The target is the PTS system glucose-specific EIICBA component from Actinomycetes, possibly a single domain of it.

Target sequence: MSKVDQILAGLGGPGNIVEVEGCITRLRVEVKDPQQVDQPALKSAGAHGVVMAGNAVQVVVGPTADALAEDINDLL

Starting antibody Fv, numbered sequentially along each chain: VH: QVQLVQSGAEVRKPGASVKVSCKASGDSFSLSYISWVRQAPGQGLEWMGGIIVIFGFTNYAQAFQGRVTITANESTSTAYMELSSLRSEDTAIYYCARLDLFKEGLHYWGAGTLVTVSS VL: DIQMTQSPSTLSASIGDRVTITCRASEGISNDTAWYQQKPGKAPKLLIYKYNNLNSGAPSRFSGSGSGTDFTLTISSLQPDDFATYYCQQDSHDTLTFGGGTKLEIK

Predicted complex (target, then binder):
Amino acid sequence: MSKVDQILAGLGGPGNIVEVEGCITRLRVEVKDPQQVDQPALKSAGAHGVVMAGNAVQVVVGPTADALAEDINDLL
Amino acid sequence: QVQLVQSGAEVRKPGASVKVSCKASGDSFSLSYISWVRQAPGQGLEWMGGIIVIFGFTNYAQAFQGRVTITANESTSTAYMELSSLRSEDTAIYYCARLDLFKEGLHYWGAGTLVTVSS
Amino acid sequence: DIQMTQSPSTLSASIGDRVTITCRASEGISNDTAWYQQKPGKAPKLLIYKYNNLNSGAPSRFSGSGSGTDFTLTISSLQPDDFATYYCQQDSHDTLTFGGGTKLEIK
Repeated sequence: MSKVDQILAGLGGPGNIVEVEGCITRLRVEVKDPQQVDQPALKSAGAHGVVMAGNAVQVVVGPTADALAEDINDLL
Repeated sequence: QVQLVQSGAEVRKPGASVKVSCKASGDSFSLSYISWVRQAPGQGLEWMGGIIVIFGFTNYAQAFQGRVTITANESTSTAYMELSSLRSEDTAIYYCARLDLFKEGLHYWGAGTLVTVSS
Repeated sequence: DIQMTQSPSTLSASIGDRVTITCRASEGISNDTAWYQQKPGKAPKLLIYKYNNLNSGAPSRFSGSGSGTDFTLTISSLQPDDFATYYCQQDSHDTLTFGGGTKLEIK
């Protein structure tokens, strides 16, 4: 299971994602249902941290954030 | 209301270190990215690095990697930038700037701290 | 690190003119450009974020546009208060990068 697939699963799958963009070491994500976000799974996928405010999710992934965001958006 | 209050002007000799503080007011310091930006006399803005406060996660500009250390203390709502091995080219105004993690852009800026490096 | 090439470095214009300032990023990143205004002796102030969003409190005569690697700041009708230096800024990967600045001089 690729890092991209693990992050997608941790976000609740492609059907739970409204928007993903990369920004300075992190993914900025809007989700449909924040209760489907699995923070332990995101940390196991290599996230340095996860923070949420309502449907907004920040996943700290380091220097690969833009590449991960692009790969995730290709799968949506 | 968000305010960033920076420590006072510093004078250092070449080879020394300097540590500048940036105290934030208002809620949600933990959900901040605190960025440090300097400006030498008559020059443009130069980003040095920043910290995601809640995780202590730092990132640095390549030009400053190895010389700059950025930290934060959540209990005092204060971020710090320490620059070592100072030289005259480091004479500048050092700004801290804050953004909320869920917003874009550096929305709040300190007034700056003048650091003068002279022999 | 991404480099931002900002032009022109100095611009002279008259009150009422339409002014454009451009930034080019060294590689394509989507909509992460911001614009700042700085007056002498003051900290920078955010004008535009996410390339085209006007920051609260910024005058409506300021607008941003662009795509790919090329971004612009436009002042639709220059006012005396707009004498300042303007910086673009891009965030990408794990860095922030400022353009070299444009000093706007009012004739």

All structures and binding outcomes here are model predictions, and none has been measured in an assay.

Heavy-chain L101→W with light-chain S92→A and L96→N is predicted to weaken binding greatly. In the starting design, L101 lies against target R26, S92 hydrogen-bonds to target D66, and L96 contacts target I24. The mutant cannot be placed reliably, so added bulk, a lost hydroxyl and a lost hydrophobic contact all remain possible causes.

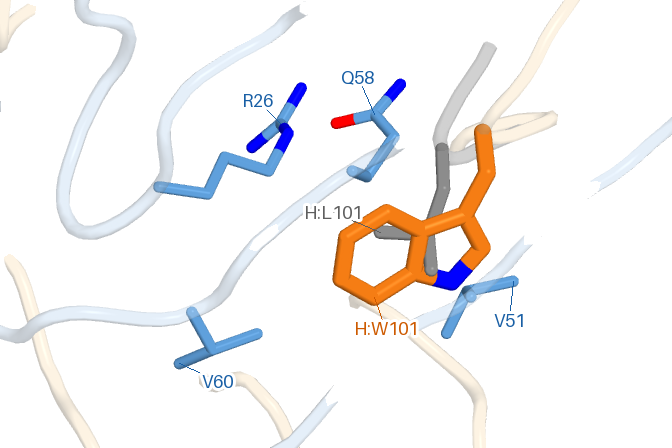
Heavy-chain L101→W near target R26, V51, Q58 and V60, with the old side chain gray, the new one orange and target residues blue. These views use one predicted model apiece and draw its polar contacts as dashes; some don't hold up in repeat predictions, and the text doesn't count them.

Per the model, heavy-chain E104→Y with light-chain D94→A probably boosts affinity substantially. E104 forms a salt bridge with target R28 but sits close to the like-charged target E21. Y104 rests against both and hydrogen-bonds to E21, plausibly relieving repulsion. A94 keeps the contact with target P63 and adds a backbone hydrogen bond to target I24, while the heavy-chain backbone at L101 and K103 gains bonds to target R26 and R28, respectively. This mutant becomes the current lead.

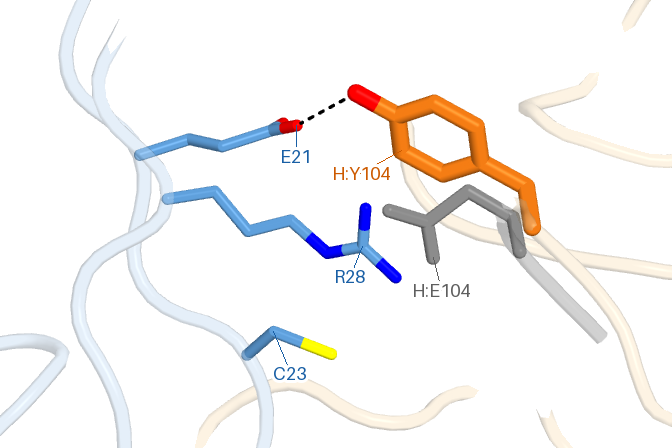
Heavy-chain E104→Y beside target E21, C23 and R28.

The mutant carrying heavy-chain Y33→F and light-chain S92→T is expected to bind about as well as the current lead. F33 still meets target I24, suggesting that the hydroxyl is dispensable, and T92, like serine in the lead, only grazes the target around D66. Neither substitution is kept.

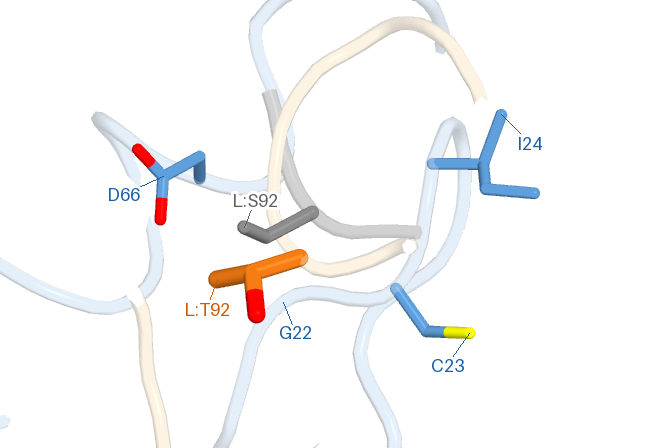
Light-chain S92→T near target G22, C23, I24 and D66.

Heavy-chain I54→L with light-chain D91→F and A94→F is predicted to impair binding severely. In the lead, I54 contacts target V51, D91 and A94 make backbone hydrogen bonds to target I24, and A94 adjoins target P63. The phenylalanines may crowd these target loops, but no dependable complex emerges to confirm this.

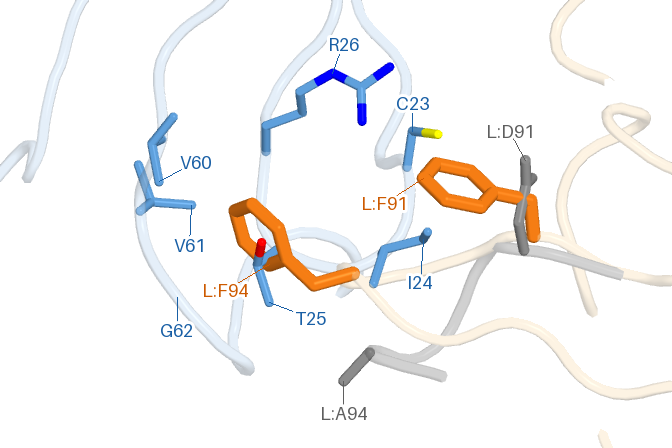
Light-chain D91→F and A94→F, laid onto the earlier pose, near target I24, T25 and G62.

According to the model, heavy-chain Y33→N with L99→D probably leaves affinity about unchanged. N33 gives up the contact with target I24, and D99, like leucine, only brushes target R26. The salt bridge from light-chain K50 to target E21 also disappears, so neither lost contact seems essential. The lead is retained.

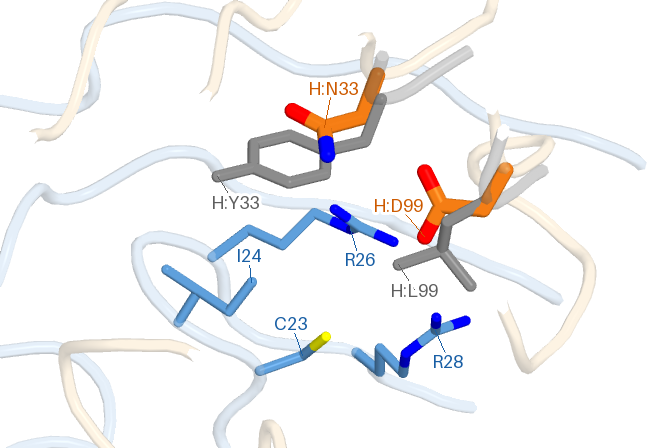
Heavy-chain L99→D and Y33→N near target C23, I24, R26 and R28.

The heavy-chain F57→I and F102→R mutant is expected to bind far less avidly than the current lead. F57 normally covers target T25, H48, V60 and G62, and F102 covers target V51, M52, A53, A56 and Q58. The model finds no convincing arrangement without these rings; a charged arginine probably suits the largely nonpolar second patch poorly.

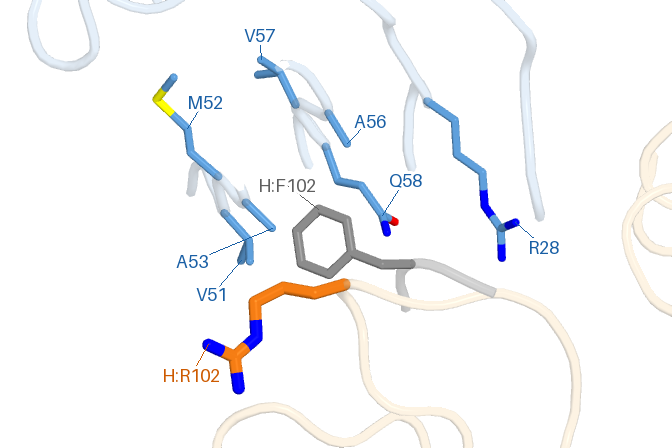
Heavy-chain F102→R near target V51, M52, A53, A56 and Q58.

Heavy-chain I54→V with light-chain D91→L is predicted to weaken binding sharply. The substitutions shorten the side chain against target V51 and remove the carboxylate beside target I24, and the resulting pose is uncertain. Positions 54 and 91 have again changed together, so either could be responsible.

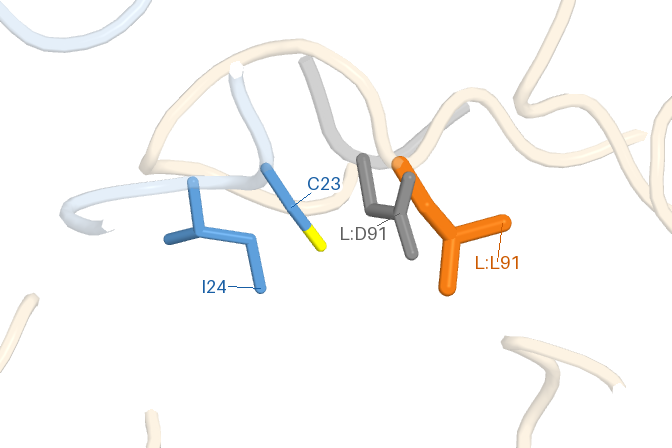
Light-chain D91→L, laid onto the earlier pose, beside target C23 and I24.

Per the model, heavy-chain I52→V with F102→Q probably lowers affinity greatly. Valine offers target V60 less surface than isoleucine, and glutamine puts a polar amide where the ring covered target V51 and A53. Poorer hydrophobic burial is a reasonable inference, although the mutant has no trustworthy placement.

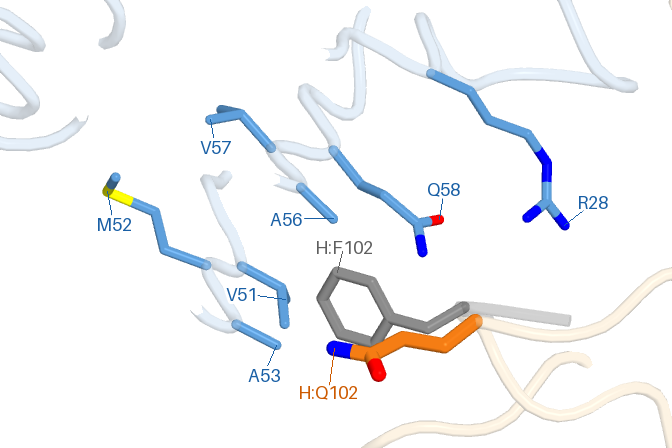
Heavy-chain F102→Q near target V51, A53, A56 and Q58.

The mutant combining heavy-chain F57→Y with light-chain D91→E and T95→Q is expected to bind more avidly than the current lead. Y57 preserves the aromatic contacts with target T25, H48, V60 and G62. E91 stays acidic and keeps its hold on target I24, while Q95 loses threonine's faint contact there. Heavy-chain I52 now reaches target R26, and light-chain S92 gains a backbone hydrogen bond to I24. No single substitution can be credited, and all three are carried forward.

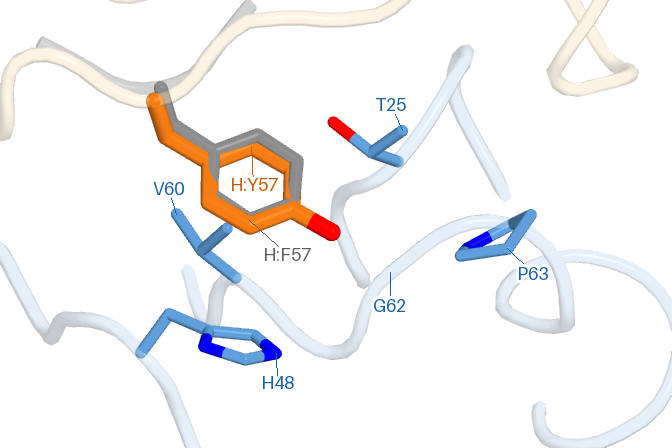
Heavy-chain F57→Y against target T25, H48, V60 and G62.

Heavy-chain F102→G with light-chain S92→Y is predicted to weaken binding. Y92 trades a hydrogen bond to target D66 for one to target E70 and lies against target G22 and D66. G102, however, vacates the patch around target V51 and A53, a loss that the new contacts apparently cannot offset.

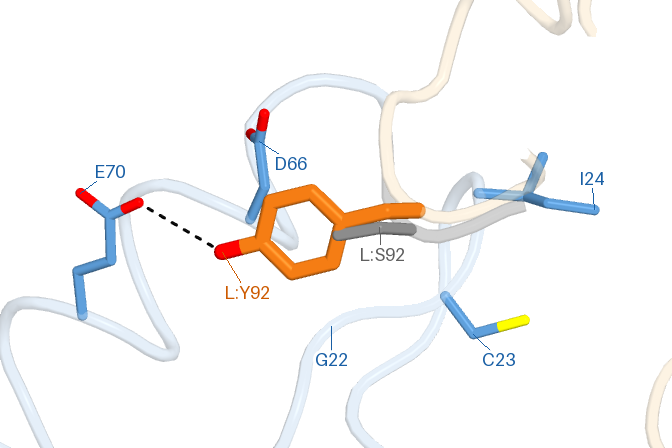
Light-chain S92→Y near target G22, I24, D66 and E70.

In the model, light-chain N55→D with H93→N probably reduces affinity. Position 55 makes no stable target contact in either form. H93 rests against target D66 and hydrogen-bonds to it, whereas N93 only skims it, and light-chain E91 loses its packing against target I24. The histidine's removal is thus the likelier cause.

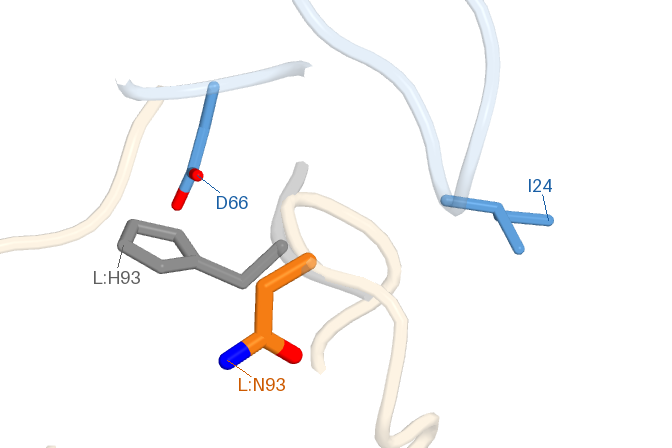
Light-chain H93→N beside target I24 and D66.

The mutant with heavy-chain K103→E and light-chain D32→L is expected to bind more avidly than the current lead. D32 places a negative charge near target E21, whereas L32 makes close contact with target E21 and C23, plausibly replacing repulsion with packing. E103 retains the backbone hydrogen bond to target R28, and its charge may suit that arginine better than lysine's does. Both substitutions enter the lead.

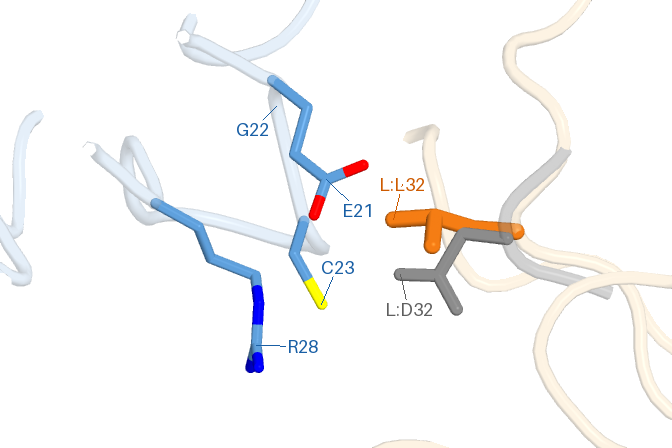
Light-chain D32→L near target E21, G22, C23 and R28.

Heavy-chain L31→G, N59→R and F102→Y together are predicted to weaken binding greatly. The antibody docks differently: R59 leaves target T25 for a salt bridge with target D5, Y102 moves from the V51 patch to target Q6, A9, G10 and A41, and G31 loses a marginal contact with target V51. The new contacts apparently compensate poorly for the original site.

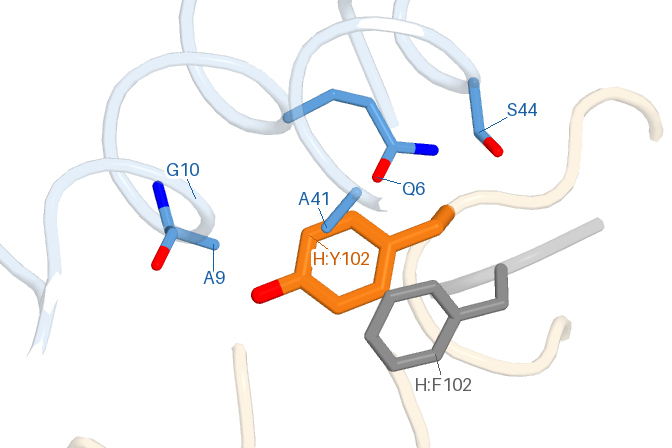
Heavy-chain F102→Y, with the old binder laid onto the new pose, near target Q6, A9, G10 and A41.

Per the model, heavy-chain Y57→F with light-chain L32→Y probably lowers affinity. F57 touches the same target residues as tyrosine, so contacts reveal no cost there. Y32 hydrogen-bonds to target E21 and R28, but heavy-chain Y104 loses its own bond to E21, suggesting that the two tyrosines compete.

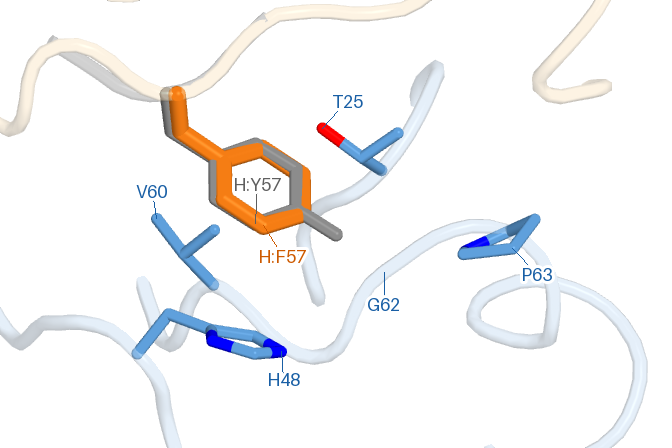
Heavy-chain Y57→F against target T25, H48, V60 and G62.

The mutant bearing heavy-chain F55→M and light-chain L32→Y and A94→L is expected to bind much less avidly than the current lead, and its position on the target is unresolved. Flexible methionine may cover target G49, V50 and V60 less well than the F55 ring. Leucine, like phenylalanine earlier, may also be too bulky at position 94 beside target P63.

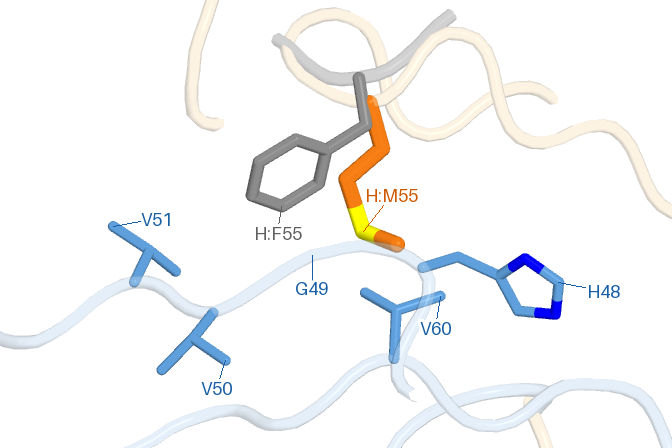
Heavy-chain F55→M, laid onto the earlier pose, near target G49, V50 and V60.

Heavy-chain F102→I with light-chain L32→Y is predicted to impair binding severely. Y32 again takes over the hydrogen bond to target E21 from heavy-chain Y104. I102, though hydrophobic, makes only glancing contact with target R28, A53 and Q58. The loss exceeds that of L32→Y paired with heavy-chain Y57→F, suggesting that position 102 needs phenylalanine's shape as well as its hydrophobicity.

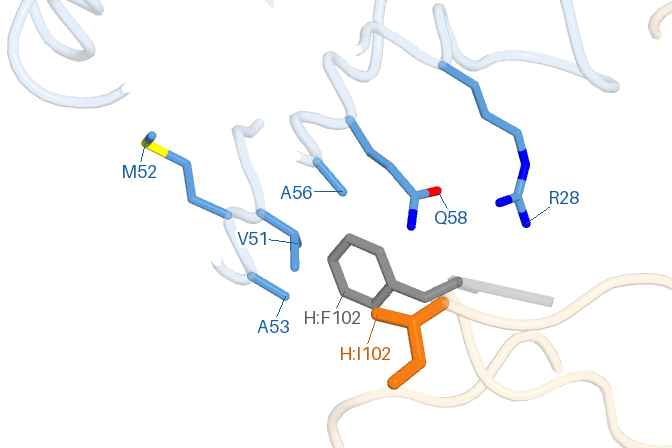
Heavy-chain F102→I near target R28, V51, A53 and Q58.

According to the model, heavy-chain I52→L, N59→K and Y104→R probably lower affinity greatly. R104 loses the hydrogen bond to target E21 and scarcely meets the like-charged target R28. K59 leaves target T25, which L52 now touches alongside target V60. The pose shifts, pulling heavy-chain F55 off target G49, V50 and V60, which may explain much of the loss.

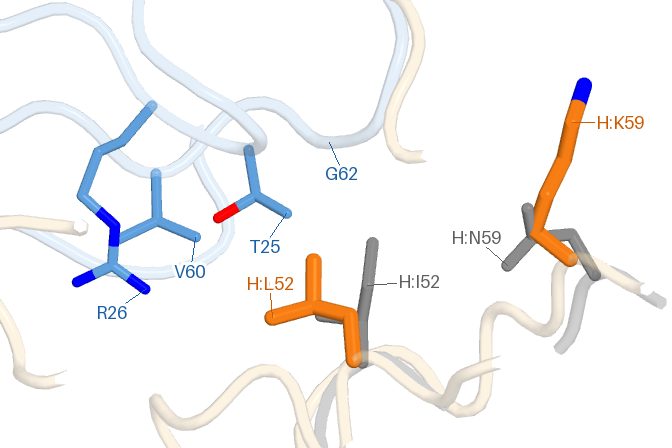
Heavy-chain I52→L and N59→K, with the old binder laid onto the new pose, near target T25, R26, V60 and G62.

The mutant with heavy-chain N59→E and light-chain L96→M is expected to bind less avidly than the current lead. E59 keeps the contact with target T25 and extends to target P63, while M96 still meets target I24. The contacts do not explain the decline.

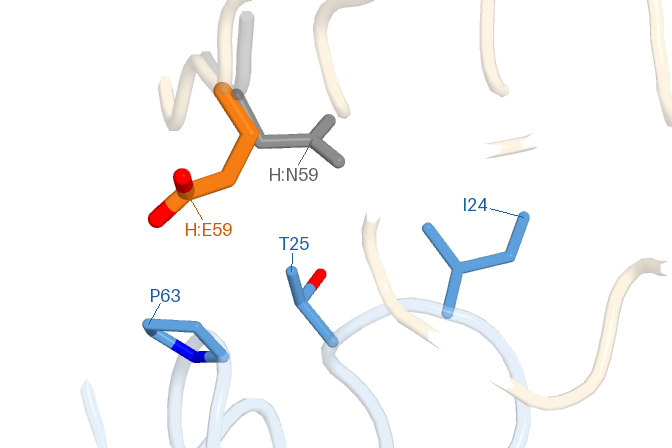
Heavy-chain N59→E near target I24, T25 and P63.

The best design overall carries heavy-chain F57→Y, K103→E and E104→Y with light-chain D32→L, D91→E, D94→A and T95→Q. Its interface is modelled with confidence, and its predicted binding is far better than that of the starting design.

Final sequence: VH: QVQLVQSGAEVRKPGASVKVSCKASGDSFSLSYISWVRQAPGQGLEWMGGIIVIFGYTNYAQAFQGRVTITANESTSTAYMELSSLRSEDTAIYYCARLDLFEYGLHYWGAGTLVTVSS VL: DIQMTQSPSTLSASIGDRVTITCRASEGISNLTAWYQQKPGKAPKLLIYKYNNLNSGAPSRFSGSGSGTDFTLTISSLQPDDFATYYCQQESHAQLTFGGGTKLEIK

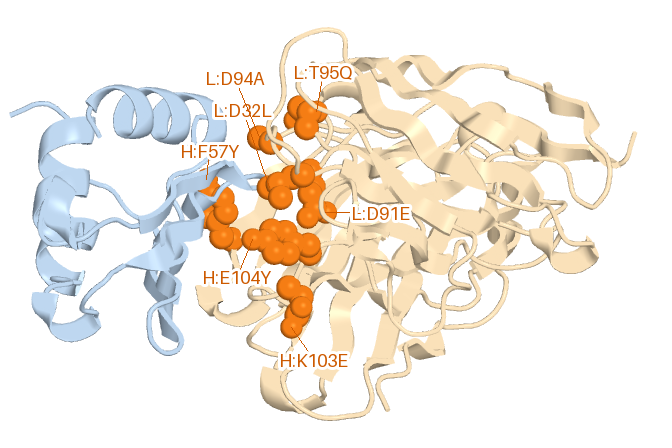
The final complex, with the target pale blue, the binder pale orange and side chains that differ from the start shown as orange spheres.

For this target, the predictions favor aromatic coverage of the exposed strands: heavy-chain F102 over target V51, A53 and A56, heavy-chain F55 over target G49, V50 and V60, and heavy-chain Y57 over target T25, H48 and G62. Next to target E21 and R28 they favor uncharged side chains, namely tyrosine at heavy-chain 104 and leucine at light-chain 32, with backbone hydrogen bonds from heavy-chain 101 and 103 anchoring the target arginines. Around target I24, P63 and D66, the preferred light chain has an acidic residue at 91, histidine at 93, a small residue at 94 and leucine at 96.

The predictions disfavor replacing heavy-chain F102, placing charged residues at heavy-chain 59, enlarging light-chain 94, and adding a competing tyrosine at light-chain 32. Since every mutant combines substitutions, each of these single-position preferences is an inference.